# Side-chain swaps in an antibody Fv against MK0273

The starting design is an antibody Fv that sits across several strands and a short loop of its target, the UPF0235 protein MK0273 from Methanopyrus kandleri. All structures and binding effects here come from computed models of the complex, not from measurements.

Target: MESPVKEHREGTLIRVRVNPDADTTDLKGVDEWRGVLEVDVAAPPVKGKANRELLEFLGRKLNTTCELVSGEKSREKLVLARDVSVDEVKERLGLR

Starting Fv: VH: QVQLVQSGAEVKKPGASVKVSCKASGYTFTSDNIHWVRQAPGQGLEWMGYIDPKSGDTNYHQNFKDRVTMTRDTSISTAYMELSRLRSDDTAVYYCARGDGPWGLPSGFDPWGQGTTVTVSS VL: DIVMSQSPSSLSASVGDRVTITCKSSQSLLNEEFKVNFLAWYQQKPGKSPKLLIYWAKARLSGVPDRFSGSGSGTDFTLTISSLQPEDFATYYCQQEYDGSTFGQGTKLEIK

The predicted pose of the binder on its target:
């Protein structure tokens, strides 16, 4: 099964699948078949609102800056969490 | 802080060889590739190839594959580039630079060494 | 080799100007698995090593001022300096890492 996180020289890359227009922004778990972190986002998928909500949510959870690497117009996104290790990301997000 | 520190300037005659060293510090030497890039006076940047410090595997640009050898010594976190059969148009500044590891996602070179000037003259 | 063509070869601009530099590759730099372009931008001042500014076409390296931005995808890429500062006098290079690596020929930016 595949991990949603991968080491990078500037931090940790996270593969994310976003479900916009949710009631709350919340981490739903890992799809181990696809190697993605599933996140509900309490924002509509318009004008980058869902992307900003996602990045702010992950930034708070990880206590760092998160940037969108790819997937601006896709539910499947690649995020860079700066200056945190894979182990720190797993711990802070409650992943194995 | 991550640093790459290179050996000092070299003056060589045509036909000779030069070996430039690049000592890494501030990160796990075997986790990322070391690239070599040269710049002739007043010219742009020319990529020569890389070495994977963990395996010792290399990937040379076609223009250099007959004359370049890249090696490393992991016990002292040092990479080497040797260029043989030097000619006057090999006069350049030679840089080492850290790139991503072989399974990594290419994200540019950072940091670069300070450069080593190699002058080839008759 | 993937050919990287920069435009212009040189330009002069005043402090405060918005400057754009373009880079074209002879084939797509888009990695389909990760949906990122393997395109980077560098600044080089005389007598100094190149400094990485932007990677993946759009990601700013930590510590790089936010007046530097990158855009584009596939074969066409742009570096923008939104408000030119005196310290931005330098030569700028694009770089591909899709297949080996090649650099553009450089763009010399002179401050009027």
């Amino acid at each position: 099964m595949e991990s949603p996180v991968k080491e990078h020289r500037e931090g940790t890359l996270i593969r994310v699948r976003v479900n916009p227009d949710a009631d709350t922004t919340d981490l739903k778990g890992v799809d181990e078949w696809r190697g993605v972190l599933e996140v509900d986002v309490a924002a509509p998928p318009v004008k980058g609102k869902a992307n900003r909500e996602l990045l702010e949510f992950l930034g708070r959870k990880l206590n760092t800056t998160c940037e969108l690497v790819s997937g601006e117009k896709s539910r499947e996104k690649l995020v860079l969490a700066r200056d945190v290790s894979v182990d720190e990301v797993k711990e802070r997000l409650g992943l194995r | 802080q991550v640093q790459l520190v290179q050996s000092g300037a070299e003056v060589k005659k045509p036909g000779a060889s030069v070996k430039v060293s690049c000592k890494a510090s501030g990160y796990t030497f075997t986790s990322d590739n070391i690239h070599w890039v040269r710049q002739a006076p007043g010219q742009g940047l020319e990529w020569m190839g890389y070495i994977d410090p963990k395996s010792g595997d290399t990937n040379y640009h076609q223009n250099f594959k007959d004359r370049v050898t890249m090696t490393r010594d992991t016990s002292i976190s040092t990479a080497y580039m040797e260029l043989s059969r030097l000619r006057s148009d090999d006069t350049a500044v030679y840089y080492c630079a850290r790139g991503d590891g072989p399974w990594g996602l290419p994200s540019g070179f950072d940091p670069w060494g300070q450069g080593t000037t190699v002058t080839v003259s008759s | 080799d993937i050919v990287m063509s920069q435009s212009p070869s040189s330009l002069s601009a005043s402090v405060g100007d918005r400057v754009t530099i373009t880079c074209k590759s002879s084939q797509s730099l888009l990695n389909e698995e990760f949906k990122v372009n393997f395109l980077a931008w560098y600044q080089q001042k005389p007598g100094k090593s190149p400094k990485l500014l932007i990677y993946w076409a759009k990601a700013r390296l930590s510590g790089v001022p936010d007046r530097f931005s990158g855009s584009g995808s596939g074969t066409d890429f742009t570096l923008t300096i939104s408000s030119l500062q005196p310290e931005d006098f330098a030569t700028y290079y694009c770089q591909q890492e899709y297949d080996g690596s090649t650099f553009g020929q450089g763009t010399k930016l002179e401050i009027k």

Numbering runs sequentially along each chain. The heavy chain gathers around target Arg9 in the loop: heavy Asp100 forms a salt bridge with it, and heavy Ser107, Gly108 and Asp110 add backbone hydrogen bonds. Light Tyr55, Leu61 and Ser62 meet the neighbouring target Glu10. Over the strands, light Trp56 covers target Leu13 and Val69, light Phe34 lies against target Arg15 and Leu78, and light Glu33 pairs with that same arginine.

Each mutant is compared with the baseline, meaning the best design so far.

## Heavy G108E

Predicted affinity decreases with heavy G108E in CDR-H3. The glutamate keeps glycine's backbone hydrogen bond to target Arg9, adds packing and a salt bridge there, and hydrogen-bonds to target His8. However, heavy Asp100 loses its own bridge to that arginine, and heavy Ser107 loses hydrogen bonds to the loop. The new acid seems to compete with an existing network, and glycine stays.

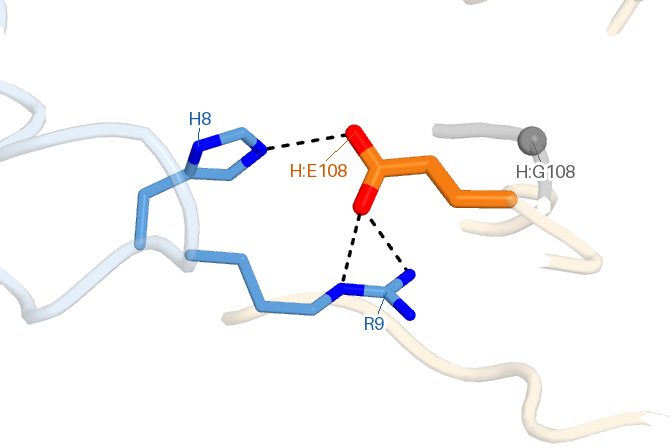
Heavy G108E beside target His8 and Arg9, with the old side chain gray, the new one orange and target residues blue. Only one of the repeated predictions is pictured each time, with dashes for its possible hydrogen bonds; some don't hold up in repeat predictions, and the text doesn't count them.

## Heavy W103Y

The CDR-H3 mutant heavy W103Y is predicted to bind better and becomes the baseline. Tryptophan rests against target Lys6 and makes a backbone hydrogen bond to it, while tyrosine keeps only the bond. The smaller ring may be easier to accommodate, but the contacts do not explain the gain.

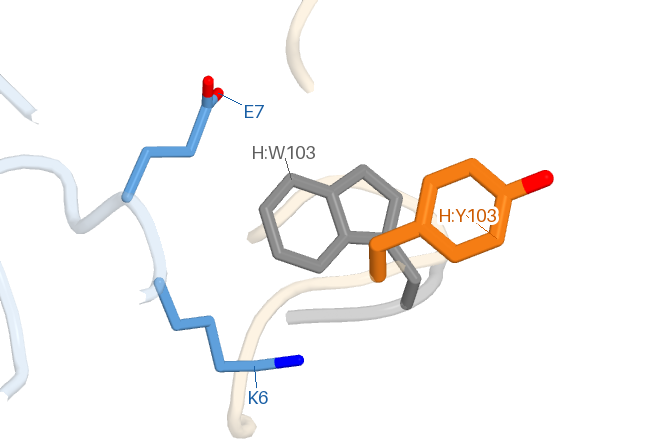
Heavy W103Y with target Lys6 and Glu7.

## Light L61D

Light L61D, in CDR-L2, gives a far poorer predicted binder and is dropped. Leucine lies against target Glu10. Aspartate instead puts a negative charge near that acid while forming a salt bridge to target Arg9. The arginine also gains a bridge to heavy Asp110 and loses contact with heavy Asp32 and Arg98. In this baseline, repulsion and rearrangement may outweigh the new charge pairs.

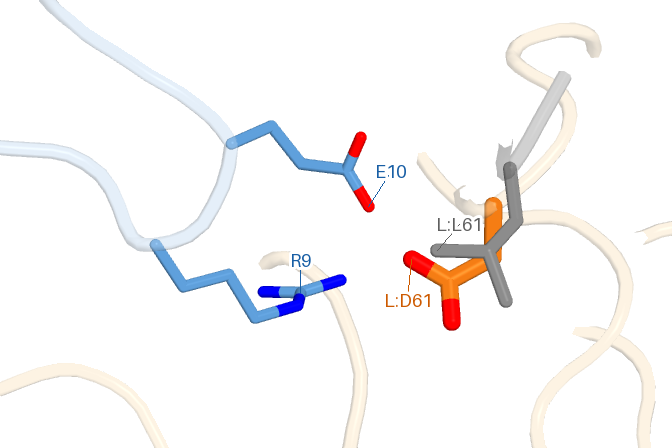
Light L61D with target Arg9 and Glu10.

## Heavy Y103F

With heavy Y103F, predicted affinity decreases sharply, so tyrosine stays. Tyrosine has a backbone hydrogen bond to target Lys6, but the mutant cannot be placed reliably on the target, leaving its contacts unknown. Although the swap removes only a hydroxyl, such an uncertain model is weak evidence that the hydroxyl matters.

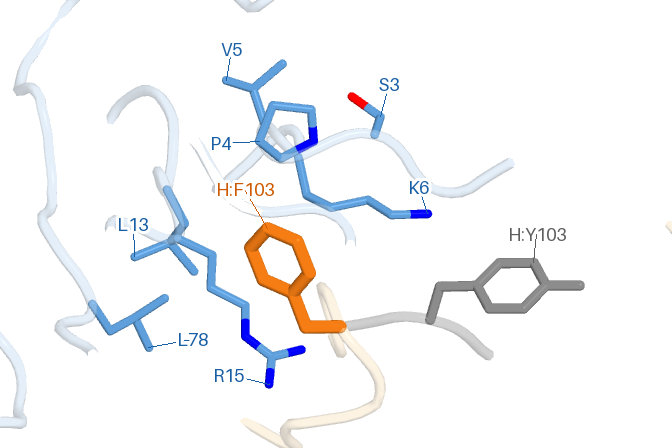
Heavy Y103F, with the old binder laid onto the new pose, near target residues including Lys6, Leu13, Arg15 and Leu78.

## Heavy G104K

Heavy G104K increases predicted affinity. Glycine at this CDR-H3 position only grazes target Lys6, whereas lysine lies along target Glu7 and forms a salt bridge with it. Engaging this strand acid plausibly outweighs the lost contact between heavy Asp32 and target Arg9. The baseline now carries heavy W103Y and G104K.

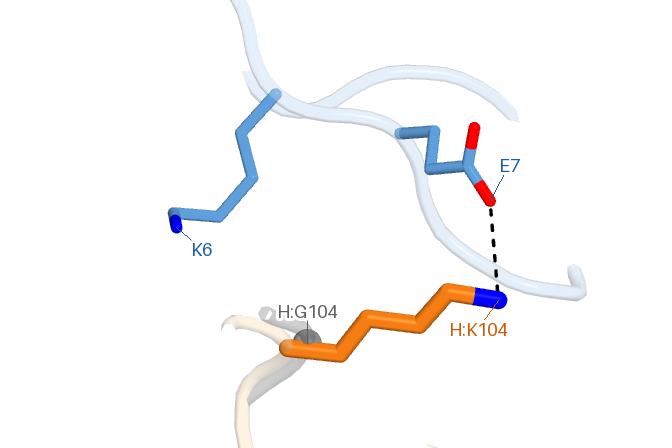
Heavy G104K with target Lys6 and Glu7.

## Light L61D with heavy Lys104 present

On the updated baseline, light L61D leaves predicted affinity about the same and is not kept. Aspartate again trades leucine's packing against target Glu10 for a like-charge approach and a bridge to target Arg9. That arginine gains a bridge to heavy Asp110 but loses the one to heavy Asp100. The swap's cost apparently depends on its background.

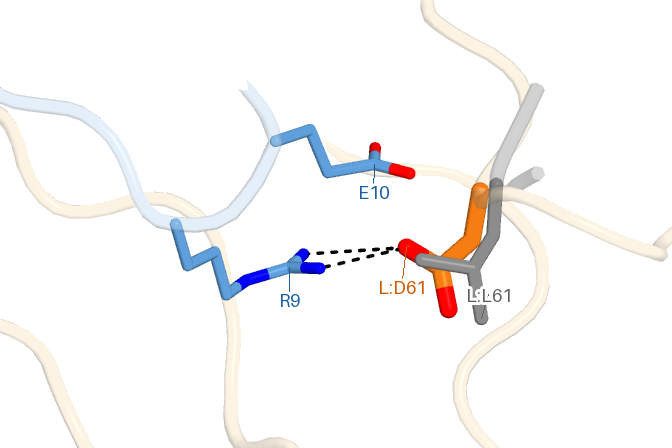
Light L61D beside target Arg9 and Glu10.

## Light F38V

The light F38V mutant is predicted to bind worse. Neither residue at this CDR-L1 position touches the target consistently. Light Ser62 gains hydrogen bonds, but heavy Tyr103, Lys104 and Leu105 lose contacts with target Lys6, Glu7 and Leu13, respectively. The phenylalanine, which stays, may brace CDR-H3 in a way the smaller valine cannot.

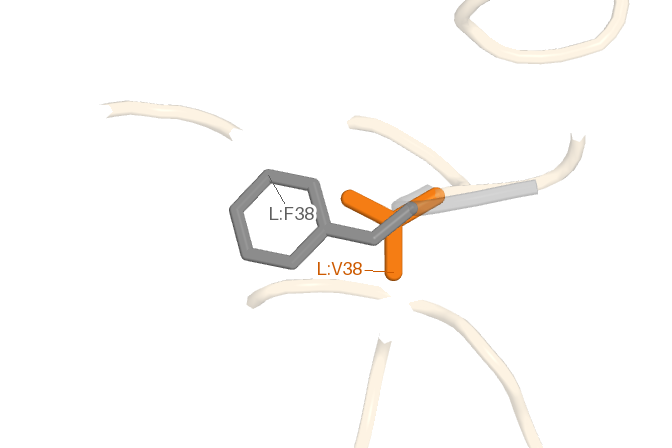
Light F38V, with no target residue close enough to draw.

## Light R60Y

Swapping in tyrosine with light R60Y decreases predicted affinity. Arginine makes a backbone hydrogen bond to target Arg82, while tyrosine only skims target Glu10 and Arg82. Light Tyr55 and Leu61 also lose their packing against that glutamate, suggesting that the swap unsettles this stretch around CDR-L2. Arginine is retained.

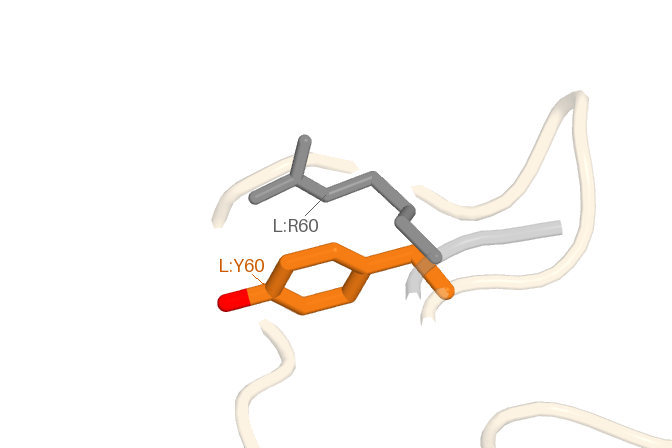
Light R60Y, with no target residue within drawing range.

## Light S62L

Light S62L makes a slightly poorer predicted binder and is set aside. The backbone hydrogen bond from this CDR-L2 position to target Glu10 survives, and heavy Asp32 and Asp100 gain contact with target Arg9. Light Glu33 ends up near the like-charged target Glu2, but the contacts give no clear cause for the dip.

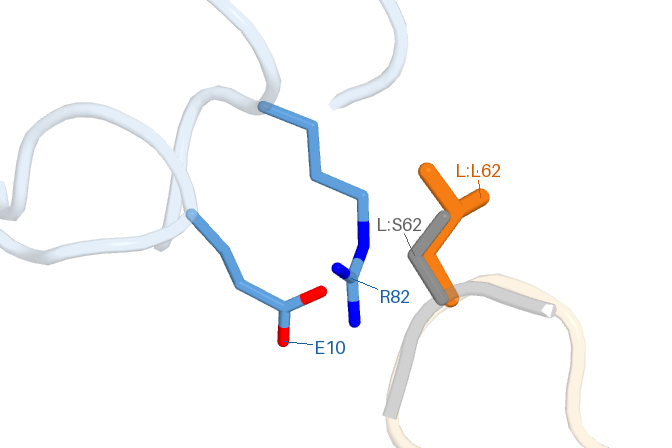
Light S62L with target Glu10 and Arg82.

## Heavy Y103F with heavy Lys104 present

In this background, heavy Y103F is predicted to bind about as well as the baseline. Phenylalanine makes the same backbone hydrogen bond to target Lys6 as tyrosine, so the hydroxyl looks dispensable here. With nothing gained, tyrosine stays.

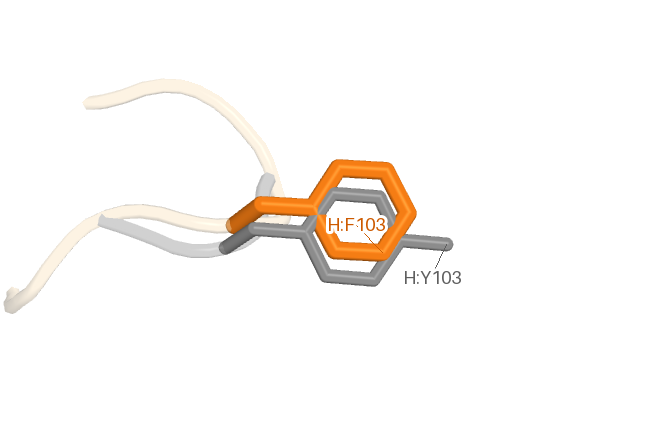
Heavy Y103F, with no target residue near enough to show.

## Light S62H

Predicted affinity decreases with light S62H. Histidine preserves serine's backbone hydrogen bond to target Glu10, and heavy Asp32 and Asp100 again settle against target Arg9, so the contacts leave the loss unexplained. Since leucine and histidine are both larger, the site may simply prefer a small residue. Serine remains.

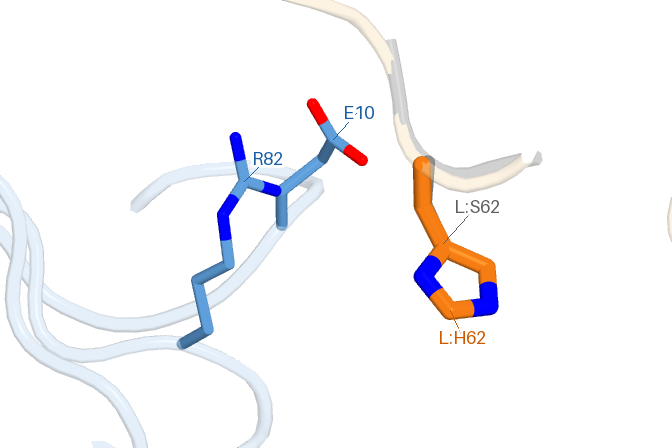
Light S62H with target Glu10 and Arg82.

## Light L61Y

Light L61Y gives a comparable predicted binder and is not adopted. Tyrosine leans on target Glu10 as leucine does. Extra hydrogen bonds, from light Ser62 to that glutamate and from light Glu33 to target Arg15, bring no clear benefit. Either bulky, uncharged side chain seems adequate.

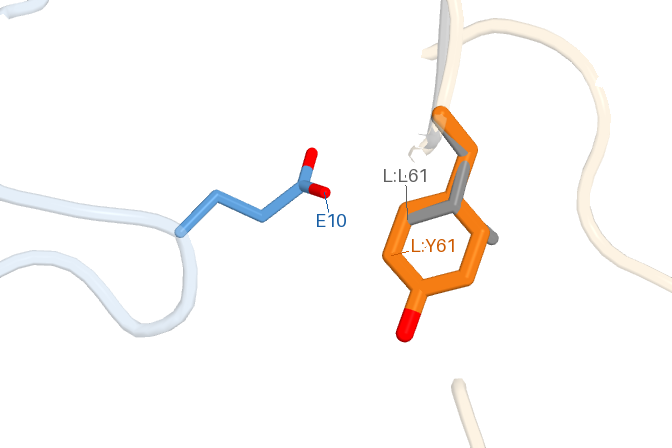
Light L61Y with target Glu10.

## Light A59I

The light A59I mutant is predicted to bind far better. Alanine at this CDR-L2 position has no lasting target contact, but isoleucine reaches target Val69. Covering more of this hydrophobic strand residue is a likely source of the gain.

Elsewhere, heavy Asp100 and Leu105 gain packing against target Arg9 and Lys6, respectively, and light Tyr55 replaces heavy Ser107 as a hydrogen-bond partner of target His8. The swap joins heavy W103Y and G104K in the baseline.

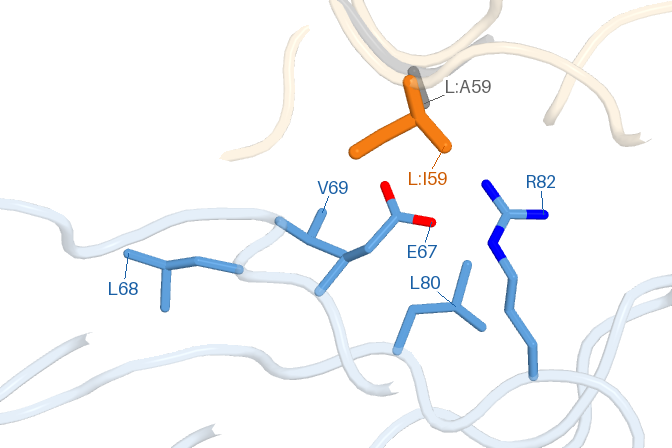
Light A59I with target Glu67, Leu68, Val69, Leu80 and Arg82.

## Light W56M

Predicted affinity is essentially unchanged by light W56M in CDR-L2. Tryptophan covers target His8, Leu13 and Val69, which methionine only brushes. Heavy Ser107 picks up contact with the histidine, perhaps compensating. The large ring stays, though it seems less essential than its contacts suggest.

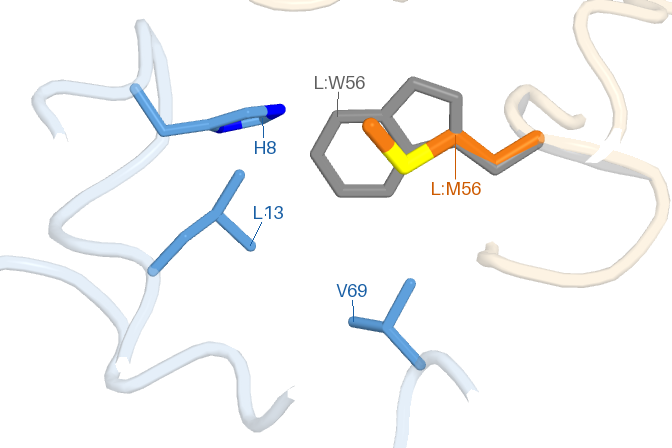
Light W56M with target His8, Leu13 and Val69.

## Light K58F

Light K58F, also in CDR-L2, is predicted to bind much like the baseline and is not kept. Lysine lies against target Val69 and hydrogen-bonds to its backbone. Phenylalanine retains only the packing, which suggests that nonpolar contact is enough here, whether from a ring or from lysine's carbon chain.

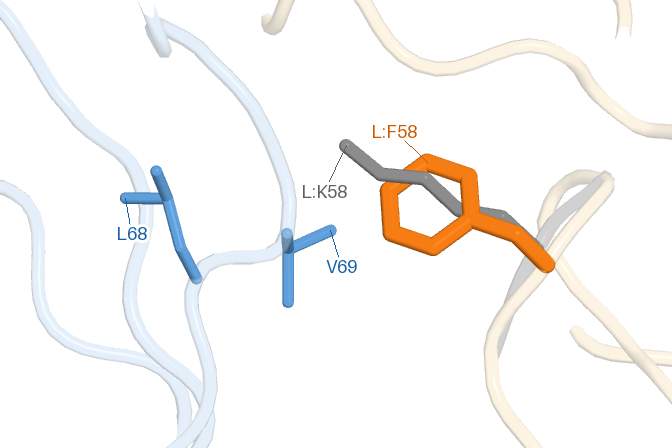
Light K58F with target Leu68 and Val69.

## Heavy D32G

Removing a CDR-H1 side chain with heavy D32G has little effect on predicted affinity. Aspartate touches target Arg9, while glycine makes no consistent contact, and some CDR-H3 contacts shift as well. The aspartate is retained but appears peripheral to the network around the arginine.

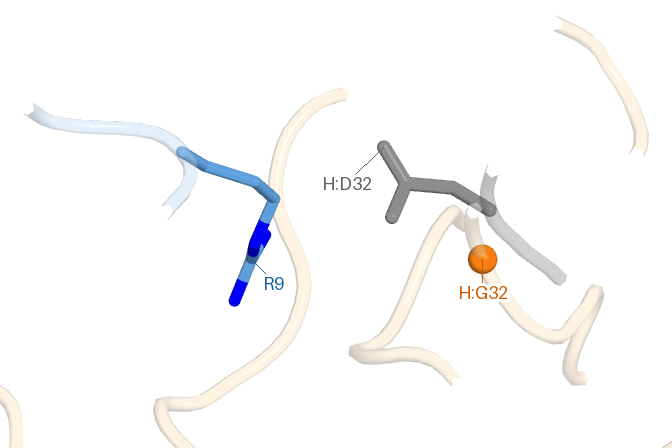
Heavy D32G with target Arg9.

## Light V36T

Light V36T, in CDR-L1, is a poorer predicted binder, so valine stays. Both residues sit at the fringe of target Val69, Ser70 and Leu78. Threonine has a similar shape but brings a hydroxyl to a largely nonpolar spot, which may be unfavorable. Heavy Tyr103 and Leu105 also lose contacts with target Lys6, so the cost could be indirect.

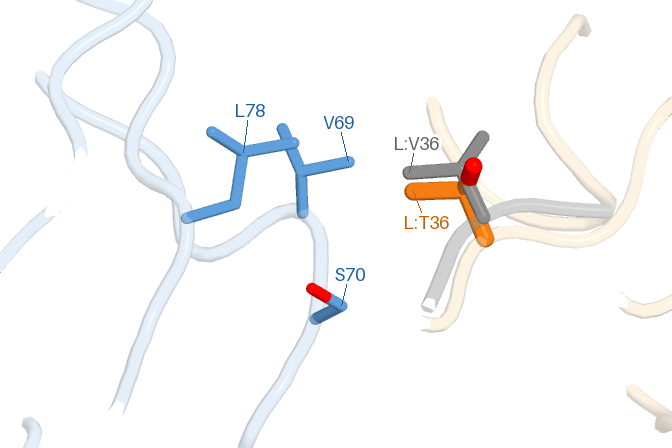
Light V36T with target Val69, Ser70 and Leu78.

## Heavy L105I

With heavy L105I in CDR-H3, predicted affinity holds steady. Isoleucine fits against target Lys6 and Leu13 just as leucine does, with some reshuffling of nearby contacts. Where the side chain branches seems to matter little, and the baseline is unchanged.

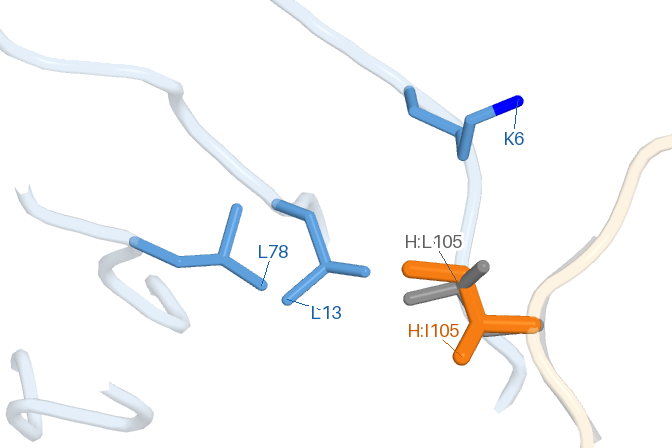
Heavy L105I with target Lys6, Leu13 and Leu78.

## Heavy L105V

Heavy L105V is an about equally good predicted binder and is not carried forward. The shorter valine gives up leucine's contact with target Lys6 but still reaches target Leu13. Leucine, isoleucine and valine all share that hydrophobic contact, which may be why they are interchangeable.

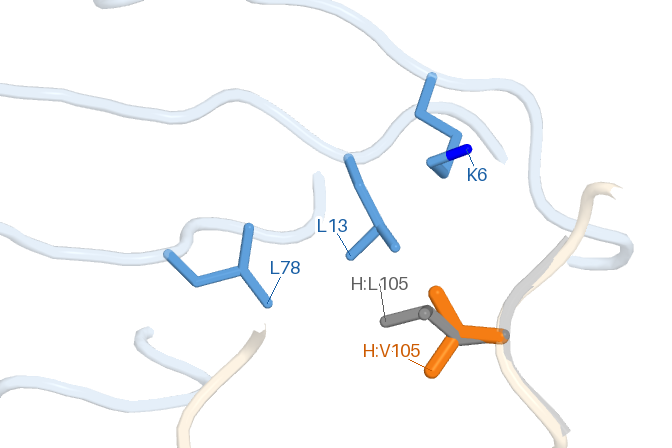
Heavy L105V with target Lys6, Leu13 and Leu78.

## Heavy W103Y and G104K with light A59I

The best design combines these three swaps. It is predicted to bind far better than the starting Fv, and its interface is modelled with confidence.

Final Fv: VH: QVQLVQSGAEVKKPGASVKVSCKASGYTFTSDNIHWVRQAPGQGLEWMGYIDPKSGDTNYHQNFKDRVTMTRDTSISTAYMELSRLRSDDTAVYYCARGDGPYKLPSGFDPWGQGTTVTVSS VL: DIVMSQSPSSLSASVGDRVTITCKSSQSLLNEEFKVNFLAWYQQKPGKSPKLLIYWAKIRLSGVPDRFSGSGSGTDFTLTISSLQPEDFATYYCQQEYDGSTFGQGTKLEIK

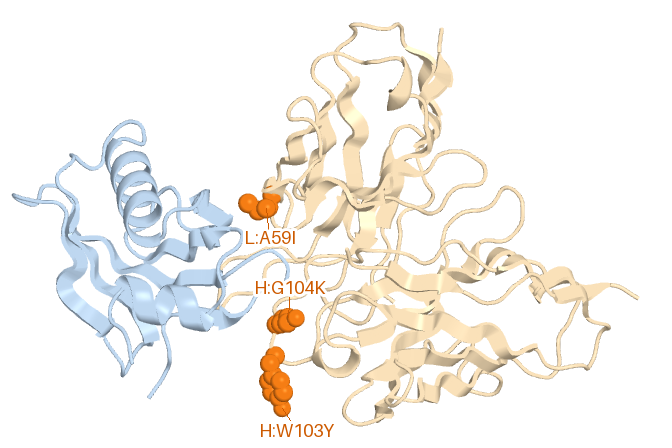
The whole final complex, with the target pale blue, the binder pale orange and side chains that differ from the start as orange spheres.

## What this target wants from a binder

Over the strands, the predictions favor hydrophobic cover: isoleucine at light 59 against target Val69, and an aliphatic residue at heavy 105 against target Leu13. Nearby, they favor lysine at heavy 104 to pair with target Glu7. At heavy 103, which makes a backbone hydrogen bond to target Lys6, tyrosine is preferred to tryptophan, and phenylalanine matches it only with heavy Lys104 present. Light Glu33, Phe34 and Tyr55 also line the interface, though no swap tests them.

Around target Arg9, Glu10 and Arg82, the models favor preserving the existing polar network, including heavy Asp100 and Gly108, light Arg60, a small serine at light 62 and a bulky, uncharged residue at light 61. Light 56, light 58 and heavy 32 each tolerate the swap tried.

The predictions argue against crowding more acids around target Arg9, where new salt bridges bring no net gain. They also disfavor shrinking light Phe38 or making light Val36 polar, since residues with little direct contact may still support those that carry the interface.